# Designing an antibody against an ACB domain-containing protein

The target is an ACB domain-containing protein from Ditrysia.

Target sequence: MSLDEQFSKVSTSVRNWKTTPSNDENLALYSLYKQATIGDVNIAEPSGMVENAKFKAWSGRKGISQDDAKKQYIDLAEKLAPKYA

Starting antibody Fv, numbered sequentially along each chain: VH: EVQLVQSGAEVKKPGSSVKVSCKASGYSGDEYFNHWVRQAPGQGLEWIGEIDTNSGYKKYNQKFKDRATLTVDKSTSTAYMELSSLRSEDTAVYYCARDYGPIFGRYLHVWGQGTLVTVSS VL: DIQMTQSPSSVSASVGDRVTITCKASQSVGNHYAWYQQKPGKSPKLLIYKTPNLQSGVPSRFSDSGSGTDFTLTISSLQPEDFATYFCQQNYKIPLTFGGGTKVEIK

Predicted structure:
């Protein structure tokens, strides 16, 4: 299974978890997902509390390649799956 | 600002189907789940299900899984909810709603205006 | 499914009154819950959501307290625009479930 196929399978699984992770865990997954699918943050810093938290988390991943972000996302999701899947 | 605009009111007979549309405008570029929630007259809110607007992956409230179908047309930024085998107790206002995006949580911060579906003989 | 039991079902109040609405979950949801406001003929509006990194832009007269199974929404000094129906909601597990609502009425 290719990295892209594994990432797609794992990210779909995470979206189907029945139990909600903590906010910090969700921001960690979100930021890796954005870095994996888009790369470095490409938007201006937004207003709004939620939008700003998402922006700052994504910005913190700047410089990580898309492939490395996919690997880190998969590793984190597998670590969290016993608690939330 | 993100807005959700729904199709107009529908009057249906028992046993038929309804398909409600929900067009999004003003996207921020983030992926999100589109949710469907209904409210019978004078009643509370009932979650029908969700669809990931990027992948098309969907989850249903078990109560509706055999009758509800959620779809997305990404080219028009439009989500759809189809409910089949309609009964009188399906009479409700049907809302679409958007959460804050994948993984972040299911806080419904944008809502469509609602679509009244009336099921009567 | 996690049931959300909300009380009271209605309350009559005057402008300036303190209003308290309670919600109980059938199992712990941690801080994964929210409050919605709905005015007649309108869609619900997200009012308060409980996350460590997110505070709503809600007027300061609204506050909430609790976690786990018992939650309270308080309006410290009711304003004319606050006459509405309020719903609690858990988002810990699907299906998402809502409380039955509390109608806040004038007088």
């Amino acid at each position: 299974m290719s990295l892209d196929e594994q990432f797609s399978k794992v990210s779909t699984s995470v979206r189907n978890w029945k139990t909600t992770p903590s906010n910090d865990e969700n921001l960690a997954l979100y930021s890796l997902y954005k870095q994996a699918t888009i790369g470095d943050v490409n938007i201006a810093e937004p207003s709004g509390m939620v939008e700003n938290a998402k922006f700052k988390a994504w910005s913190g991943r700047k410089g990580i390649s898309q492939d490395d972000a996919k690997k880190q996302y998969i590793d984190l999701a597998e670590k969290l799956a016993p608690k939330y899947a | 600002e993100v807005q959700l605009v729904q199709s107009g009111a529908e009057v249906k007979k028992p046993g038929s189907s309804v398909k409600v549309s929900c067009k999004a405008s003003g996207y921020s570029g983030d992926e999100y789940f589109n949710h469907w929630v209904r409210q019978a007259p004078g009643q509370g809110l009932e979650w029908i299900g969700e669809i990931d607007t990027n992948s098309g992956y969907k989850k249903y409230n078990q109560k509706f899984k055999d009758r509800a179908t959620l779809t997305v047309d990404k080219s028009t930024s439009t989500a759809y909810m189809e409910l089949s085998s309609l009964r009188s107790e399906d009479t409700a206002v049907y809302y679409c709603a958007r959460d804050y995006g994948p993984i972040f949580g299911r806080y419904l911060h944008v809502w469509g205006q609602g679509t009244l579906v009336t099921v009567s003989s | 499914d996690i049931q959300m039991t909300q009380s009271p079902s209605s309350v009559s109040a005057s402008v300036g009154d303190r209003v308290t609405i309670t919600c109980k979950a059938s199992q712990s949801v941690g801080n994964h819950y929210a409050w919605y406001q709905q005015k007649p003929g309108k869609s619900p509006k997200l009012l308060i959501y409980k996350t460590p990194n997110l505070q709503s832009g809600v007027p300061s007269r609204f506050s909430d307290s609790g976690s786990g199974t018992d939650f309270t929404l308080t309006i410290s000094s009711l304003q004319p625009e606050d006459f509405a129906t309020y719903f609690c909601q858990q988002n810990y597990k699907i299906p998402l479930t809502f409380g039955g609502g509390t109608k806040v009425e004038i007088k």

Every structure and change in binding here is a prediction, not a measurement.

1. Q: Heavy-chain F33 rests against target R15, which heavy-chain S55 grazes, while light-chain Y92 holds target T19 and T20. Do heavy-chain F33Y and S55Y with light-chain Y92Q strengthen or weaken the complex? A: Neither, by prediction, so the start remains the running best. Heavy-chain Y55 gains a hydrogen bond to target Y33, but light-chain Q92 loses those to target T20. Gain and loss may cancel.

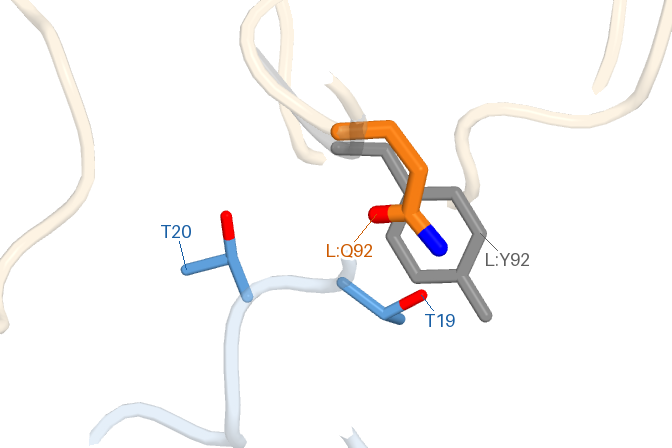
Light-chain Y92Q beside target T19 and T20, with the old side chain gray, the new orange and the target blue. In every panel, a dashed line is a polar contact in that particular model; some don't hold up in repeat predictions, and the text doesn't count them.

2. Q: Heavy-chain F104 touches target V50, and light-chain K93 touches target T19. Should I expect heavy-chain F104L with light-chain K93I to leave binding intact, or change it? A: Predicted binding stays intact, and neither replacement is kept. The leucine finds target N26, L27 and K54, perhaps offsetting looser contact elsewhere.

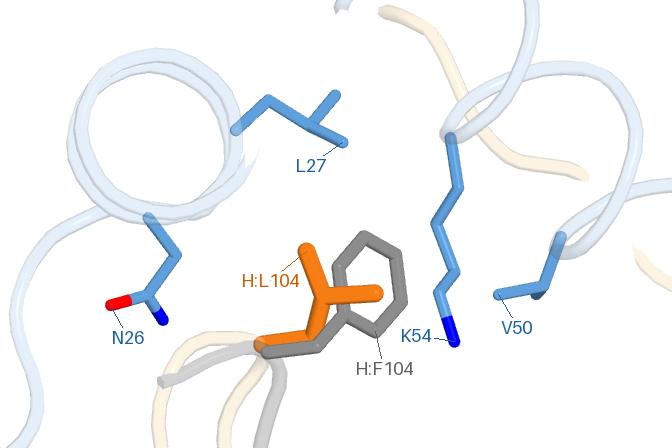
Heavy-chain F104L among target N26, L27, V50 and K54.

3. Q: Heavy-chain P102 skims target R15 and Y30, while heavy-chain I103 contacts target N26 and Y30. Is complex formation favoured or disfavoured by P102Y with I103G? A: Favoured in the model, and both enter the running best. Y102 nestles against target R15, Y30 and Y33, hydrogen-bonding to R15 and, through its backbone, K54. Glycine may make room for the ring, though neither replacement is tested alone.

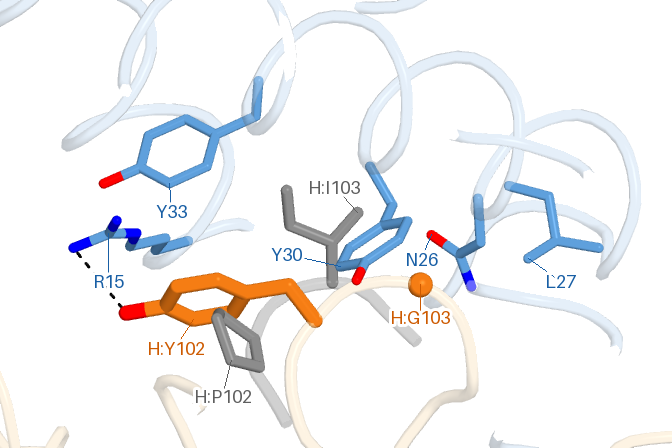
Heavy-chain P102Y and I103G near target R15, Y30 and Y33, with the old binder overlaid on the new pose.

4. Q: Heavy-chain Y100 touches target V50 and K54, heavy-chain Y102 fills its new site, and light-chain P52 meets target M49 and V50. Do heavy-chain Y100P and Y102I with light-chain P52Y reduce binding? A: Yes, predicted binding falls. The pose shifts, and although P100 preserves its contacts, I102 loses target Y30 and both hydrogen bonds. Light-chain Y52 only grazes target N23, so either loss could contribute.

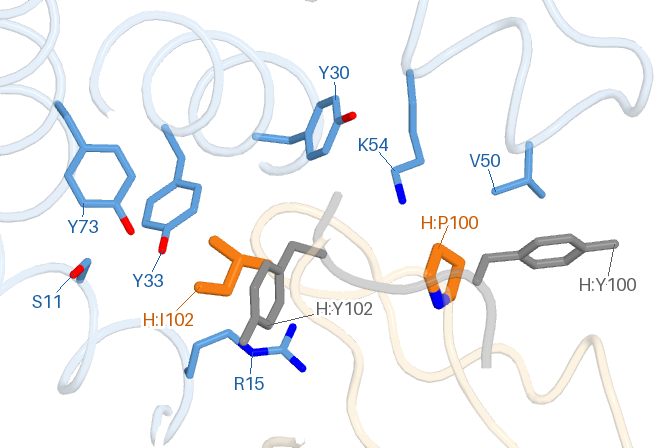
Heavy-chain Y100P and Y102I near target R15, Y30, V50 and K54.

5. Q: Heavy-chain E31 and D52 form salt bridges to target K34 and R15 respectively, and heavy-chain G103 brushes target N26 and Y30. Is my colleague right that the E31M, D52Y, G103R mutant binds more poorly than the running best? A: Yes, far more poorly by prediction. No reliable pose emerges, so lost salt bridges and crowding by arginine are only plausible causes.

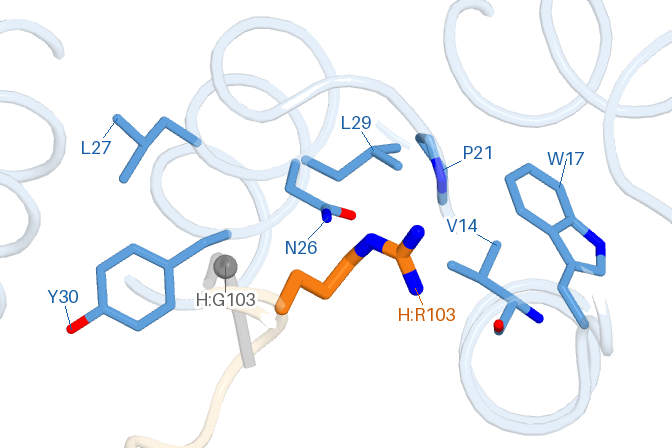
Heavy-chain G103R overlaid on the earlier pose, near target N26, L27, L29 and Y30.

6. Q: Heavy-chain G103 and Y107 lightly touch target N23, and light-chain I94 holds target K18. Are heavy-chain G103L and Y107Q with light-chain I94V neutral for binding? A: No, they are predicted to be detrimental. L103 reaches target N26 and L29, but neighbouring Y102 loses its bond to target K54, suggesting that bulk displaces the loop. V94 also loses a backbone bond to target K18.

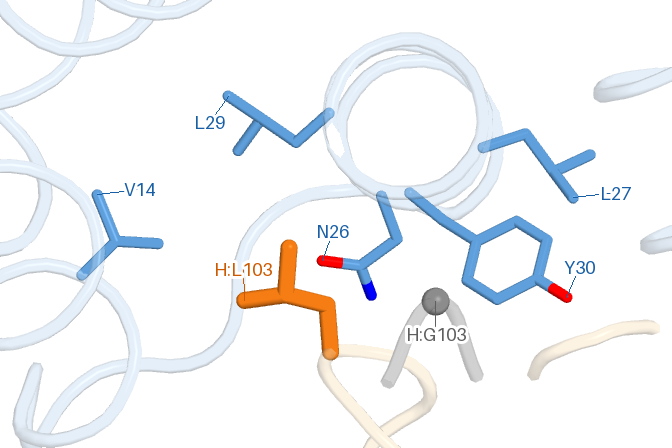
Heavy-chain G103L beside target N26, L29 and Y30.

7. Q: Heavy-chain K59 contacts target N16 and the backbone of R15, while heavy-chain G101 skims target K54. Do K59S and G101D strengthen or weaken the complex? A: They greatly weaken the modelled complex, leaving no dependable pose. Serine may be too short to reach, or the loop may need glycine's flexibility.

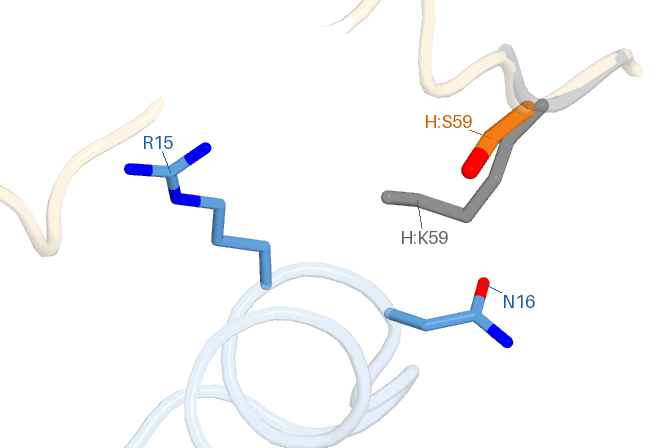
Heavy-chain K59S overlaid on the earlier pose, beside target R15 and N16.

8. Q: Heavy-chain Y102 lies against target R15, Y30 and Y33, heavy-chain F104 against target L27, V50, A53 and K54, and light-chain K93 against target T19. Should I expect Y102F, F104L and K93I to leave binding intact, or change it? A: Expect a change for the worse. F102 retains only target R15. The other replacements are tolerated in mutant 2, which points to the missing hydroxyl, although the loop has since changed.

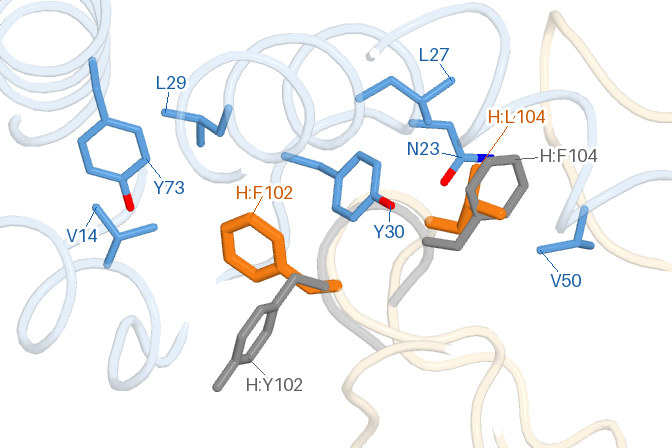
Heavy-chain Y102F and F104L near target L27, Y30, V50 and Y73.

9. Q: Heavy-chain N34 has no lasting contact with the target. Is complex formation favoured or disfavoured by N34M? A: Favoured, the prediction says, and M34 joins the running best. Methionine makes no lasting contact either, so the contacts do not explain the gain.

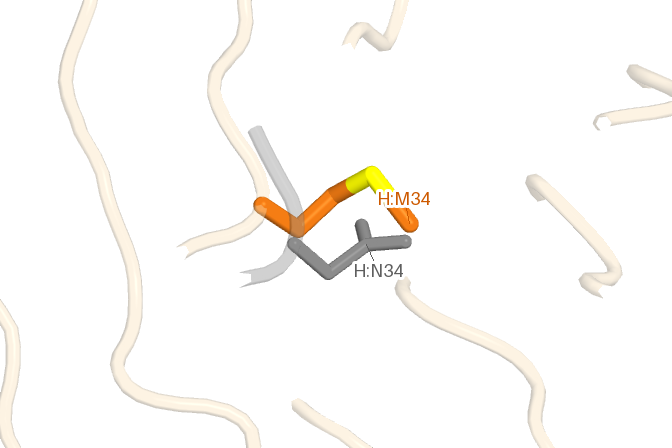
Heavy-chain N34M, with no target residue close enough to draw.

10. Q: Heavy-chain N54 grazes target R15, while heavy-chain S55 and light-chain N31 lack stable target partners. Do heavy-chain N54E and S55R with light-chain N31E reduce binding? A: No, computed binding increases, and all three are kept. Neither glutamate settles on the target, and R55 approaches the similarly charged target R15. Heavy-chain Y57 gains a hydrogen bond to target T12, but the cause remains unclear.

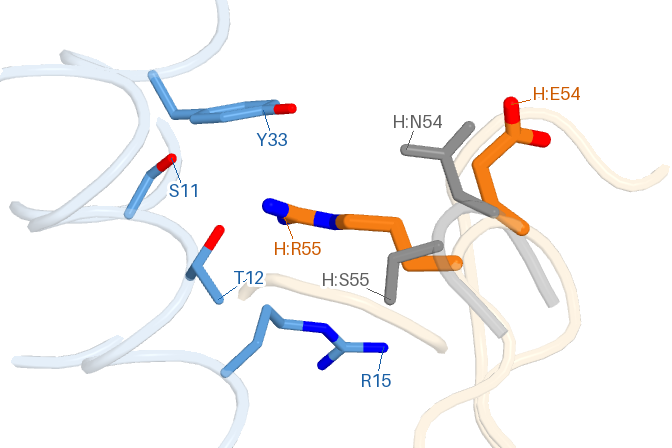
Heavy-chain N54E and S55R near target S11, T12, R15 and Y33.

11. Q: Heavy-chain D52 pairs with target R15, and heavy-chain R106 brushes target W17 and T20. My colleague thinks the D52N, R106T mutant binds more poorly than the running best. Is that true? A: Yes, the prediction agrees. Neither new residue holds the target, and heavy-chain E31 also loses its salt bridge to target R15. Lost charge pairing is the likely reason.

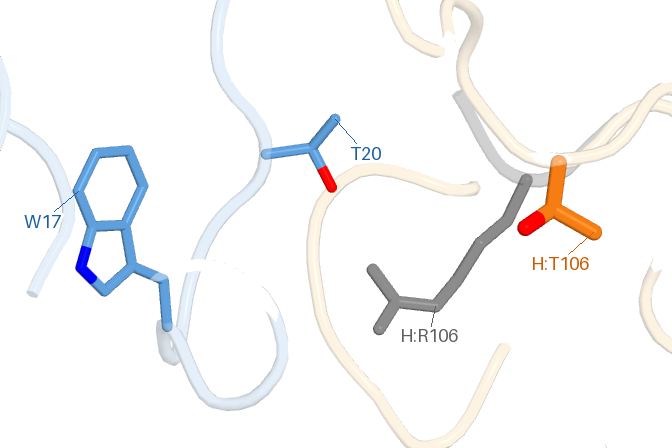
Heavy-chain R106T beside target W17 and T20.

12. Q: Heavy-chain D52 and Y102 both engage target R15, Y102 now hydrogen-bonds to target Y73, and heavy-chain G103 skims target Y30. Are D52F, Y102M and G103Y neutral for binding? A: No, they are highly detrimental in the model. Y103 takes over contacts with target Y30, Y33 and Y73, but apparently cannot compensate for losing both the salt bridge and the original tyrosine.

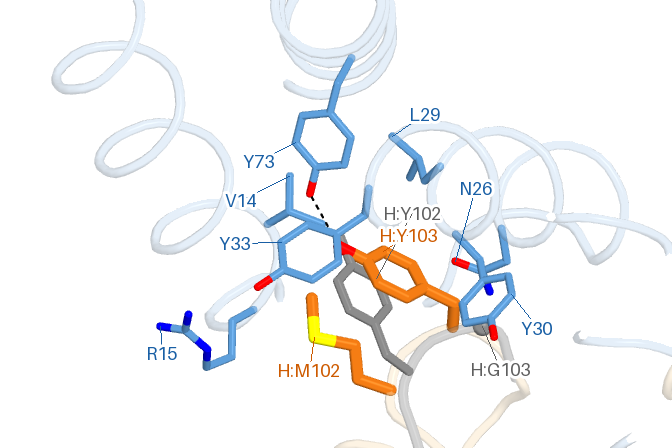
Heavy-chain Y102M and G103Y among target R15, Y30, Y33 and Y73.

13. Q: Heavy-chain G103 grazes target N26, while heavy-chain F104 covers target L27, V50, A53 and K54. Do G103I and F104L strengthen or weaken the complex? A: They are predicted to weaken it greatly. L104 leaves its patch, and heavy-chain Y102 loses its bond to target K54. Mutant 2 tolerates I103 and L104 beside P102, so the trouble is probably crowding beside Y102.

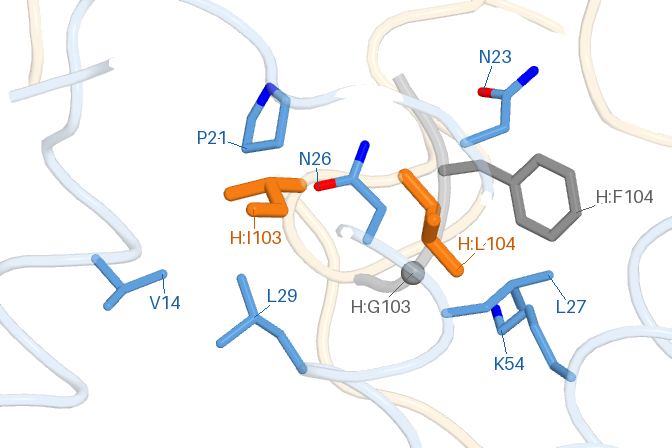
Heavy-chain G103I and F104L near target N26, L27 and K54.

14. Q: Light-chain K93 leans on target T19. Should I expect K93V to leave binding intact, or change it? A: Expect it to stay intact; the running best keeps lysine. Valine makes the same contact, suggesting that the charge is dispensable.

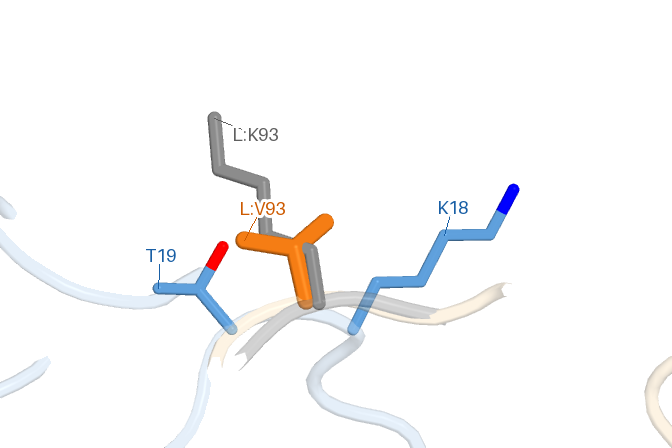
Light-chain K93V beside target K18 and T19.

15. Q: Heavy-chain D30 hydrogen-bonds to target Y30 and forms salt bridges with target K34 and K54. Is complex formation favoured or disfavoured by D30E? A: Neither, as modelled, so D30 stays. Glutamate keeps hold of target Y30 but loses the salt bridges, which may therefore contribute little.

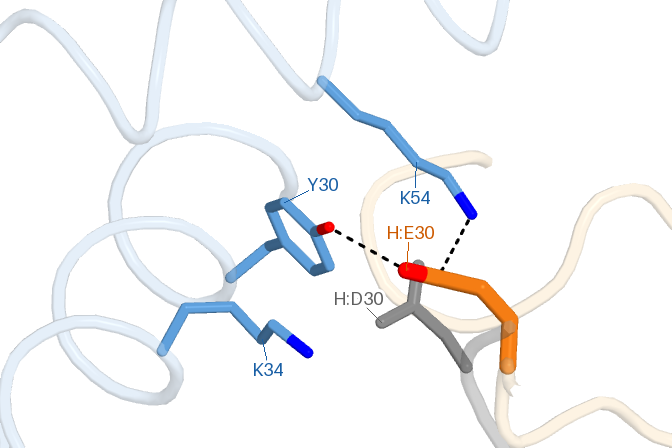
Heavy-chain D30E beside target Y30, K34 and K54.

16. Q: Heavy-chain Y57 lies across target T12, R15 and N16. Does Y57N reduce binding? A: No, predicted binding increases, and N57 is kept. It hydrogen-bonds to target N16, while heavy-chain R55 gains bonds to target S11 and Y33. The smaller residue may let that arginine settle.

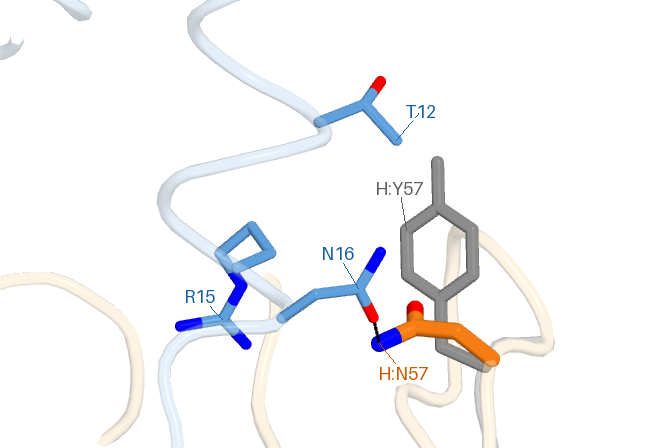
Heavy-chain Y57N beside target T12, R15 and N16.

17. Q: Heavy-chain D30 holds target Y30, K34 and K54, heavy-chain F33 touches target R15, and light-chain E31 now bonds to the backbone of target N23. Is my colleague right that heavy-chain D30W and F33G with light-chain E31T give poorer binding than the running best? A: Yes, predicted binding is far poorer. None of the new residues keeps a stable contact, and the losses probably add up.

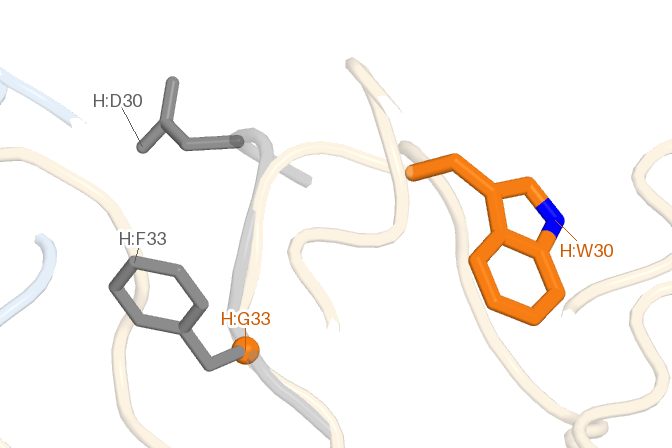
Heavy-chain D30W and F33G, with the old binder overlaid on the new pose and no target residue close enough to draw.

The overall best is mutant 16, predicted to bind far better than the start. It carries heavy-chain N34M, N54E, S55R, Y57N, P102Y and I103G, plus light-chain N31E.

Final sequence: VH: EVQLVQSGAEVKKPGSSVKVSCKASGYSGDEYFMHWVRQAPGQGLEWIGEIDTERGNKKYNQKFKDRATLTVDKSTSTAYMELSSLRSEDTAVYYCARDYGYGFGRYLHVWGQGTLVTVSS VL: DIQMTQSPSSVSASVGDRVTITCKASQSVGEHYAWYQQKPGKSPKLLIYKTPNLQSGVPSRFSDSGSGTDFTLTISSLQPEDFATYFCQQNYKIPLTFGGGTKVEIK

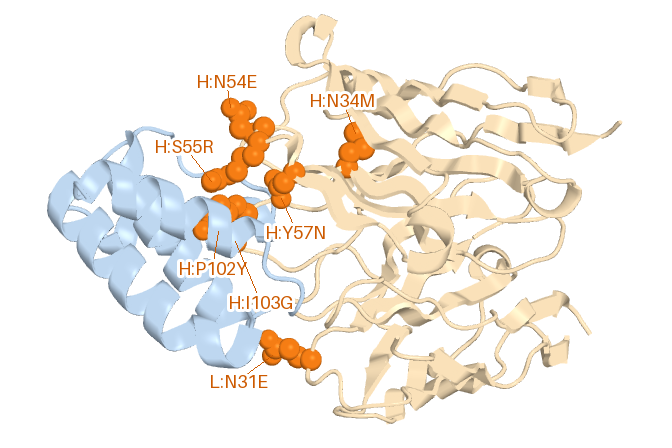
The final complex, with the target pale blue, the binder pale orange and the replaced side chains as orange spheres.

The predictions favour a heavy-chain loop with tyrosine at 102 against target R15, Y30, Y33 and Y73, glycine at 103 to give it room, and a hydrophobic residue at 104, here phenylalanine, over target L27 and V50. Around target R15, they favour acidic heavy-chain E31 and D52, an aromatic ring at 33, and small, polar N57 alongside R55 and K59. Either acid suits heavy-chain position 30, and methionine helps at 34 for reasons unknown.

Light-chain residues 91 to 94 hold target K18 to T20 largely through backbone hydrogen bonds, and position 93 tolerates change. The predictions argue against adding bulk at heavy-chain 103 beside Y102, replacing that tyrosine, or removing the acids that pair with target R15, though these warnings come from mutants with several replacements.